Side-chain replacements in a minibinder against a Vibrio exonuclease domain-containing protein

The starting design is a 66-residue minibinder, modelled with two of its strands lying against the target, an exonuclease domain-containing protein from Vibrio.

Target: MLKSLSNKWFSHPLTRLESVRKSITVEPHWPDSLRQLLAYPLPKLTTPIDTLHYLALDFETTGFNPIDNTILSIGTVPLYGYKIEIESSRHVYLNNQHHINPESAVINHIVPEMLLEGDELDQAMEALFEMMRGKVILVHGAIVEKSFIDHYVKNKYGIKELPVVWIDTLKIEKCLTYIKHGELCRYQLTDVREKHGLPCYPAHNALIDSISCAELFLAQMVNIFGDQRHKVNIDDIFNKKTLPRMDFG

Starting design: MRRRRWVLLRILYTIRGDRRSRALIVVVPRPKSDEEAEERARRAIGDSNVAGIVYTVPPLTDDDDD

Computed backbone of the complex, before any changes:
């Protein structure tokens, strides 16, 4: 039980993830996108959060368990400098399922949708690894996306955990509301967005939900840090005085 | 009770000589006028060749007064 107990309990989450990254023996036959992702060092504790590159990510899946379920589509949108760059978004359908939705037409005119042939999971994951390189991953309810990615890399490459930094807007919101009676709080993306005064998107697909998550993150950073958000380092986010229950890991 | 001093500014724009529509979403201080909102939108784009611009300024919340 006391297996490095003091080290694990006092280790910074980024230090743990960096150890995971360095422990992986990279094989020369692995895809270039994965090899480059694993070669890219994680941010230092002193990195200002407004200099980080983020990738908001959402999966549409057939269910929660990656053993019994599949990824239907992937939505991503990059964020840098507190700016969401819509034209750099991607929306990929893995089994030729796509939707025409009138309320998302403006976004769809800007961001081309990609159609992949069935069983193209490897191509989608390799593209995702390329987009993730050097970025902090934003999700709402990370357990689904993380479990599917970790399951994939474990089965395909023997990697137990993909060593990327996750920020979960659901966990952030739980930290913000814990003191106020968390009972009856709804933490679905739509509900949390409404509490922050963000507009409602009628369509819900992986692209829209990745954008919605990025917008929520911006609103949360303003709520937590206000004018000081341009002076905040990664270590300040892990500071238990600021976000005592935050788990980035 | 603290009022929200920041808004999401959603910007749809085009660049002269390029037919592609582009979009940007930024956090900016709450503008005091339509003129200030447009100035902040143009500054966020950061390109003097903007041909057309449409933006919205949804409030982050107005319930800060409780």
């Amino acid at each position: 039980m006391l297996k490095s107990l003091s080290n694990k309990w006092f280790s910074h989450p980024l230090t743990r993830l960096e150890s995971v990254r360095k422990s992986i023996t990279v094989e020369p036959h692995w895809p270039d996108s994965l090899r480059q992702l694993l070669a890219y060092p994680l941010p230092k504790l002193t990195t200002p959060i407004d200099t980080l590159h983020y990738l908001a990510l959402d999966f549409e899946t057939t269910g929660f368990n990656p053993i019994d379920n599949t990824i239907l589509s992937i939505g991503t949108v990059p964020l840098y400098g507190y700016k969401i760059e819509i034209e750099s978004s991607r929306h990929v359908y893995l089994n030729n399922q796509h939707h025409i939705n009138p309320e998302s037409a403006v976004i769809n005119h800007i961001v081309p949708e990609m159609l992949l042939e069935g069983d193209e999971l490897d191509q989608a994951m390799e593209a995702l690894f390329e987009m993730m390189r050097g970025k902090v991953i934003l999700v709402h309810g990370a357990i689904v996306e993380k479990s599917f990615i970790d399951h994939y890399v474990k089965n395909k490459y023997g990697i137990k955990e993909l060593p990327v930094v996750w920020i979960d807007t659901l966990k952030i919101e739980k930290c913000l509301t814990y003191i106020k009676h968390g009972e009856l709080c709804r933490y679905q993306l739509t509900d949390v967005r409404e509490k922050h005064g963000l507009p409602c998107y009628p369509a819900h697909n992986a692209l829209i939900d990745s954008i919605s998550c990025a917008e929520l993150f911006l609103a949360q950073m303003v709520n937590i840090f206000g004018d000081q958000r341009h002076k905040v380092n990664i270590d300040d986010i892990f500071n238990k005085k600021t976000l005592p229950r935050m788990d980035f890991g | 009770m603290r009022r929200r001093r920041w808004v999401l500014l959603r910007i749809l724009y085009t660049i002269r000589g390029d037919r592609r529509s582009r979009a940007l979403i930024v956090v900016v201080p709450r503008p005091k006028s339509d003129e200030e909102a447009e100035e902040r939108a143009r500054r966020a784009i950061g390109d003097s060749n903007v041909a057309g611009i449409v933006y919205t300024v949804p409030p982050l919340t107005d319930d800060d007064d409780d």

The binder's second strand pairs with a target strand through backbone hydrogen bonding between binder I25 and target I84, while binder V27 rests on target L218 and V222. From the first strand, binder W6, L8 and R10 reach toward a helical surface and the adjacent loop of the target. All structures and effects here are computed rather than measured, with each effect judged from a predicted interface. Each mutant is compared with the best design so far, called the parent sequence.

Problem. In the model, do I to T at position 25 and T to S at position 61 tighten or loosen the complex? Binder I25 lies against target I84, I86 and E215, while loop residue T61 only grazes target G197.

Solution. They loosen the modelled complex, and the parent sequence stays. The mutant cannot be placed reliably. A hydroxyl may be unwelcome between the target's isoleucines, though the two replacements are not tested separately.

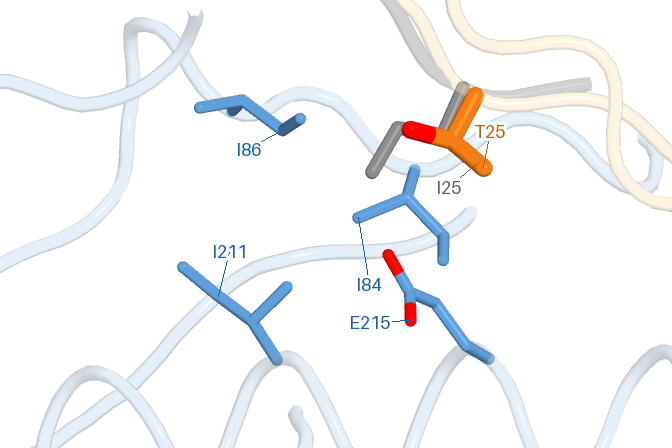
I to T at position 25, with the old side chain gray, the new one orange, and target I84, I86, I211 and E215 blue. Throughout, dashed lines are the polar contacts of just the one model drawn; the text goes by what most predictions agree on, which may be fewer bonds.

Problem. True or false: R to H at position 5 with L to E at position 24 would boost predicted affinity. Binder R5, in a loop, has no steady partner, and L24, on the second strand, leans on target K83.

Solution. False; predicted affinity goes down, and neither replacement is kept. No dependable pose emerges. Although glutamate could pair with lysine, leucine may better suit both the strand and the lysine's hydrocarbon stem. Position 5 could also contribute.

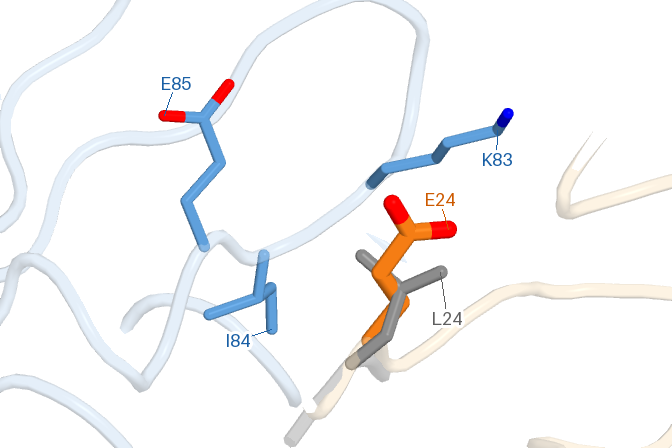
L to E at position 24, with target K83, I84 and E85.

Problem. Evaluate the effect of D to I at position 62 on predicted affinity. Binder D62 sits in the acidic tail and makes no lasting contact with the target.

Solution. The model shows no discernible effect, so the parent sequence stands. I62 also finds no partner, which probably explains why its chemistry matters little. Elsewhere, binder L12 meets target I110, while binder P58 leaves target P199.

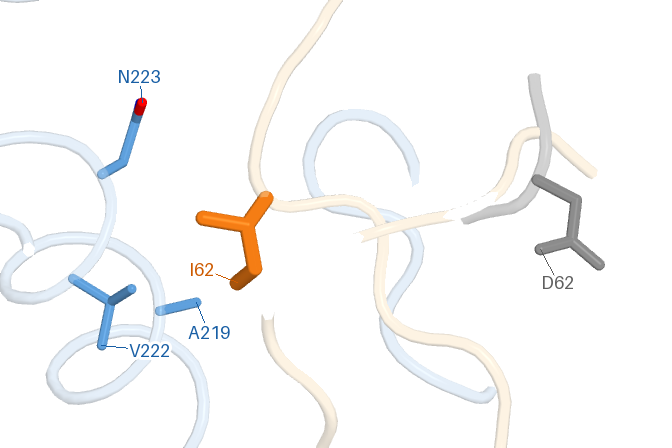
D to I at position 62, with the old binder laid onto the new pose and target A219, V222 and N223 drawn.

Problem. Characterise the predicted binding outcome of I to A at position 25. The binder's isoleucine pairs its backbone with target I84 and touches I84, I86 and E215.

Solution. Predicted binding improves, and A25 enters the parent sequence. Alanine preserves the backbone pairing and packing with target I84 but gives up I86 and E215. A smaller side chain may let the strands settle together more comfortably, even with fewer contacts.

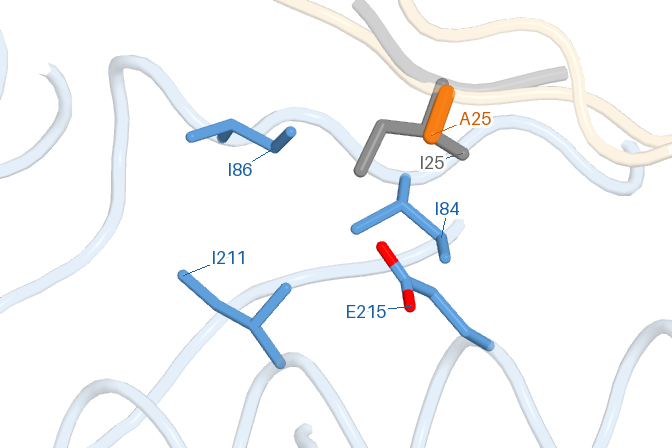
I to A at position 25, with target I84, I86, I211 and E215.

Problem. Do R to Q at position 10 and A to G at position 25 tighten or loosen the modelled complex? Binder R10 forms a salt bridge with target E215 and a hydrogen bond with Y201, but lies near the target's like-charged R193. Binder A25 pairs with target I84.

Solution. They loosen it greatly in the model, and both are dropped. The mutant has no trustworthy placement. Glutamine cannot form the salt bridge, and glycine tends to destabilise strands, so either could be responsible.

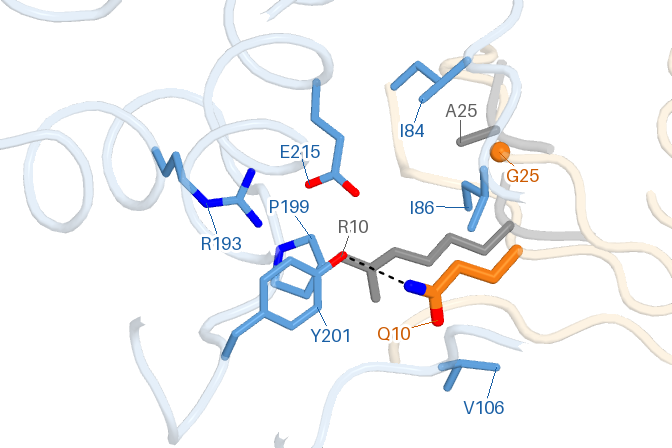
R to Q at position 10 and A to G at position 25, with target residues including I84, R193, Y201 and E215.

Problem. True or false: W to Q at position 6 with V to T at position 26 would raise predicted affinity. Binder W6 lies against target V222 and R229, and binder V26 against target K83.

Solution. False; predicted affinity falls steeply, and the parent sequence is retained. The new contacts are uncertain. Both replacements trade hydrophobic surface for polar groups, a plausible cause, but this mutant alone cannot divide the cost between them.

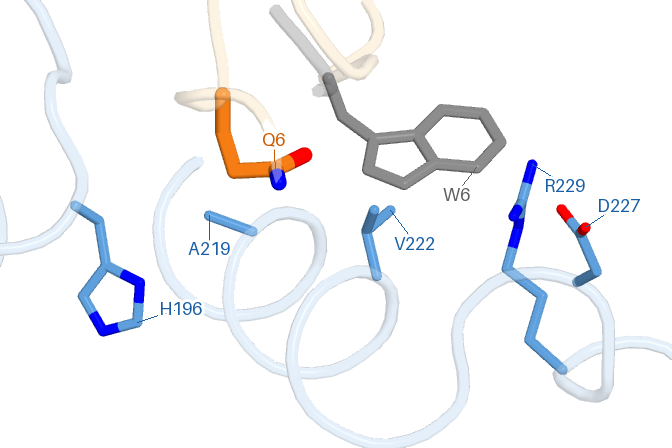
W to Q at position 6, with target H196, A219, V222, D227 and R229.

Problem. Evaluate how L to W at position 8 with V to L at position 26 affects computed affinity. Binder L8 nestles among target L198, P199 and E215, while binder V26 touches target K83.

Solution. Computed affinity decreases sharply, and the pair is discarded. The model settles on no clear arrangement. Tryptophan may be too large for the space between the target's loop and helix, although an effect of binder L26 cannot be excluded.

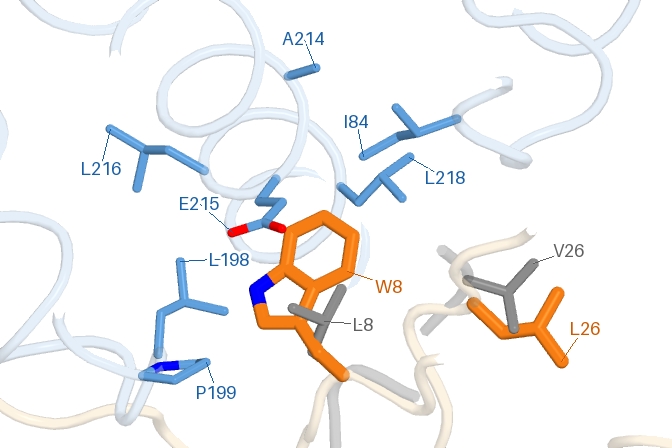
L to W at position 8 and V to L at position 26, laid onto the parent sequence's pose, with target residues including L198, P199, E215 and L218.

Problem. Characterise the modelled outcome of A to H at position 23. On the second strand, binder A23 rests against target I86 and makes backbone hydrogen bonds with I86 and E87.

Solution. Binding is predicted to improve, and H23 is carried forward. It keeps the packing and backbone pairing with target I86 and still hydrogen bonds to E87, though no longer backbone to backbone. Binder R10 now touches target I86 and is clear of target R193, so the gain may come indirectly from reduced repulsion.

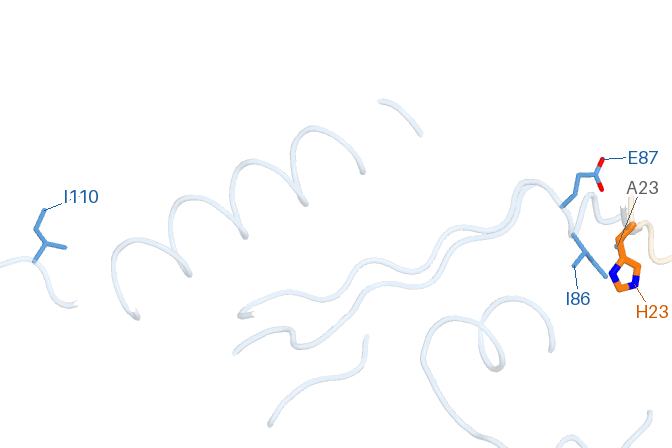
A to H at position 23, with target I86, E87 and I110.

Problem. In the model, does L to F at position 8 tighten or loosen the complex? The binder's leucine contacts target L198, P199 and E215.

Solution. It loosens the modelled complex severely, so L8 stays. No reliable pose is found. Since phenylalanine is also hydrophobic, the likely trouble is the size and shape of its rigid ring.

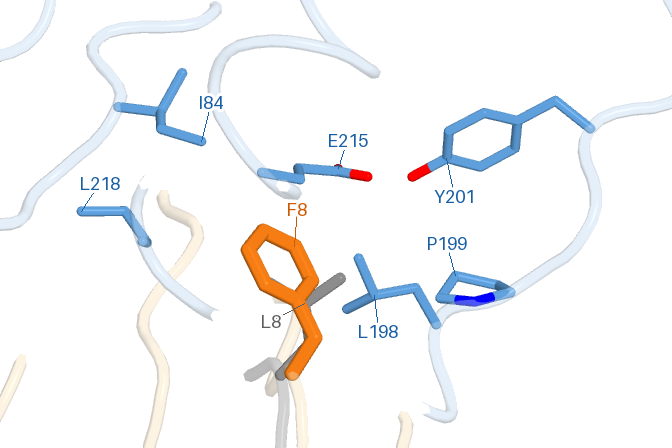
L to F at position 8, with target I84, L198, P199, Y201, E215 and L218.

Problem. True or false: L to R at position 8 with A to I at position 44 would boost expected affinity. Binder L8 touches target L198, P199 and E215, and A44, in the binder's helix, has a backbone hydrogen bond to target K83.

Solution. False; expected affinity drops a long way, and neither replacement survives. The binder's position is unresolved. Arginine might reach target E215, but would probably bury charge beside L198 and P199. The bulkier binder I44 may carry its own cost.

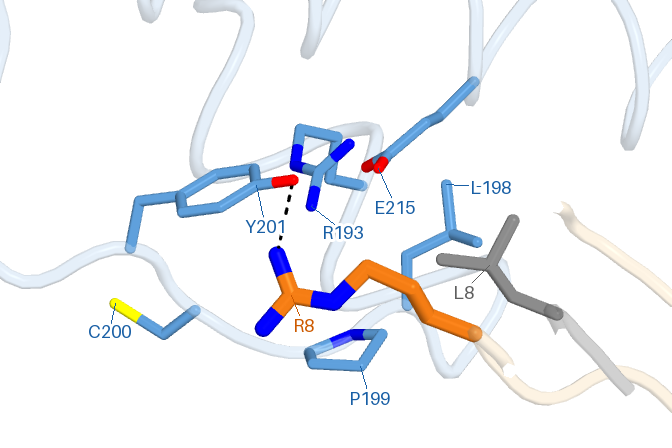
L to R at position 8, with target R193, L198, P199, C200, Y201 and E215.

Problem. Evaluate the effect of W to E at position 6 on predicted affinity. In the parent sequence, W6 spreads across target V222, G226 and R229.

Solution. Predicted affinity decreases greatly, and W6 is retained. The mutant yields no convincing complex. Any attraction to target R229 apparently cannot make up for losing the broad aromatic face.

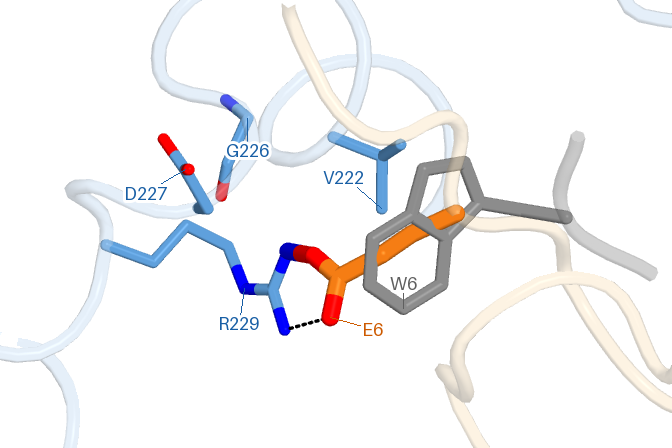
W to E at position 6, with target V222, G226, D227 and R229.

Problem. Characterise the computed binding outcome of H to F at position 23. Binder H23 sits against target I86, with backbone hydrogen bonds to I86 and E87.

Solution. Computed binding is badly impaired, so H23 remains. There is no dependable pose to explain why. Alanine and histidine are both accommodated, which suggests that a larger, wholly nonpolar ring fits poorly beside target E87.

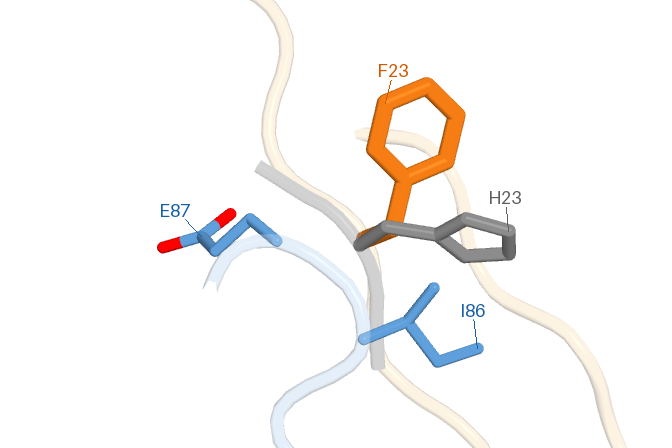
H to F at position 23, with target I86 and E87.

Problem. Does W to Q at position 6, by itself, tighten or loosen the modelled complex? The binder's tryptophan covers target V222, G226 and R229.

Solution. The predicted complex is much looser, and the parent sequence holds. No placement is secure. This replacement is costly even with binder V26 intact, and because neutral glutamine suffers as glutamate does, loss of the ring is a likelier cause than charge.

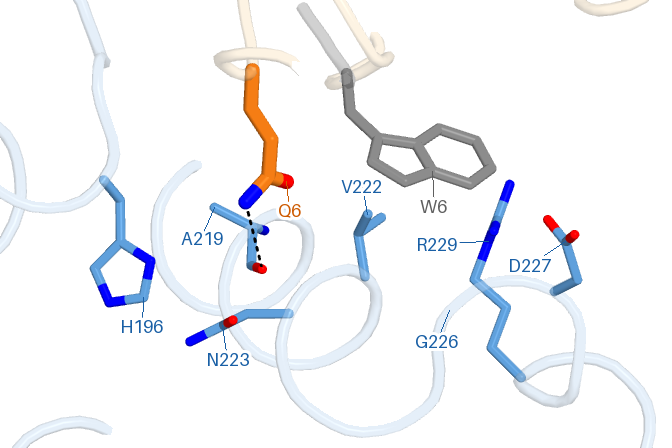
W to Q at position 6, with target residues including V222, N223, G226 and R229.

Problem. True or false: R to Y at position 10 would increase predicted affinity. Binder R10 touches target I86, hydrogen bonds to Y201 and pairs its charge with E215.

Solution. False; predicted affinity goes far down, and R10 stays. Tyrosine's contacts cannot be assigned with confidence. Like the glutamine tried earlier, it lacks a positive charge, which points to the salt bridge with target E215 as important.

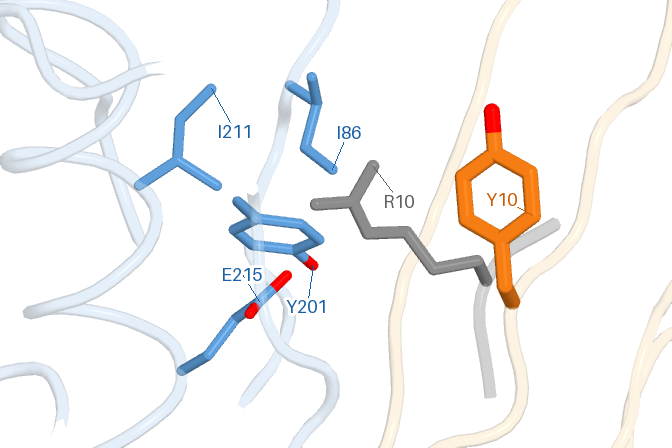
R to Y at position 10, laid onto the parent sequence's pose, with target I86, Y201, I211 and E215.

Problem. Evaluate the effect of R to E at position 4 with T to A at position 61 on modelled affinity. Both lie in binder loops, where R4 rests on target G197 and T61 has no steady partner.

Solution. Modelled affinity increases greatly, and both replacements join the parent sequence. Neither new residue holds a contact with the target, but binder M1 gains a backbone hydrogen bond to target H196 and lies against target A219. Reversing a charge in the run of arginines may reposition the binder's N terminus, though neither replacement can be credited alone.

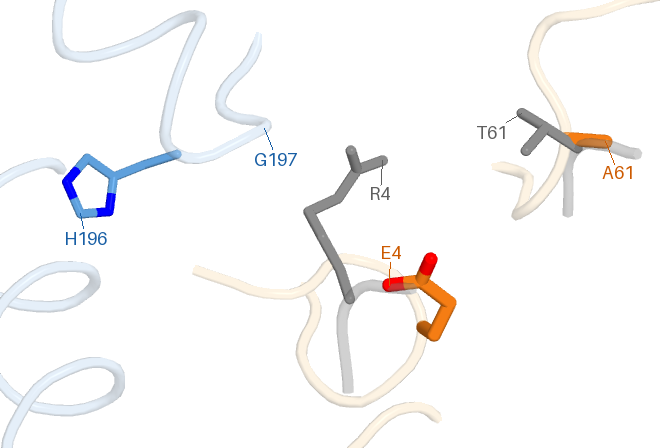
R to E at position 4 and T to A at position 61, with target H196 and G197.

Problem. Characterise the predicted outcome of W to Q at position 6 in this new parent sequence. Binder W6 still contacts target V222, G226 and R229.

Solution. Predicted binding is heavily impaired, and the mutant is set aside. Again the model cannot place it reliably, suggesting that the contacts gained by binder M1 are no substitute for the tryptophan.

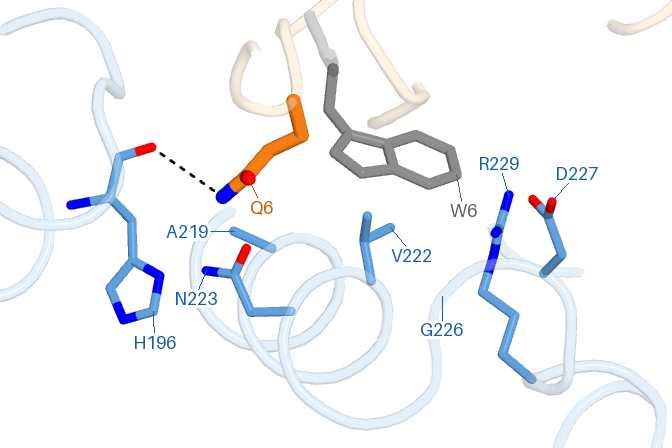
W to Q at position 6, with target residues including H196, A219, V222, G226 and R229.

The best design overall carries R to E at position 4, A to H at position 23, I to A at position 25 and T to A at position 61. It is predicted to bind far better than the starting design, and its interface is modelled with confidence.

Final design: MRRERWVLLRILYTIRGDRRSRHLAVVVPRPKSDEEAEERARRAIGDSNVAGIVYTVPPLADDDDD

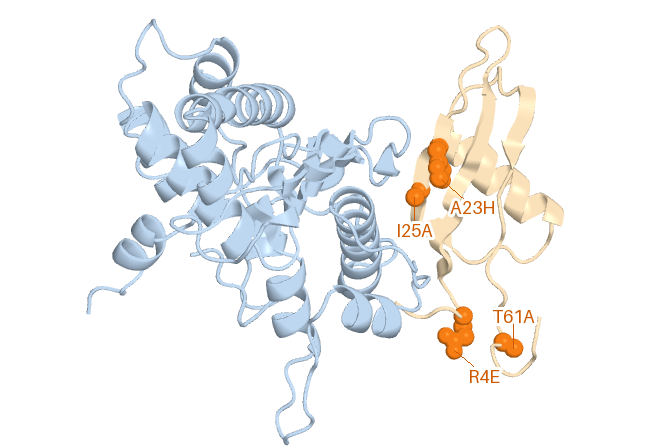
The whole final complex, with the target pale blue, the binder pale orange and the side chains that differ from the start as orange spheres.

Against this target, the predictions favor a first strand that offers a broad aromatic W6 to target V222, G226 and R229, an aliphatic L8 to target L198, P199 and E215, and a positive R10 to target E215 and Y201. On the second strand, they favor backbone pairing with target I84, I86 and E87, with a small alanine at position 25 and histidine at position 23. Binder V26 and A44 meet target K83, and binder V27 covers target L218 and V222, though none of these is tested alone. The binder's E4 and A61 are favored as a pair, perhaps because M1 then reaches the target.

The predictions argue against polar replacements at binder position 6, aromatic rings at position 8, tyrosine at position 10 and phenylalanine at position 23. Less certainly, since each comes with a second replacement, they also disfavor arginine at position 8, glutamine at position 10, glutamate at position 24, and threonine or glycine at position 25.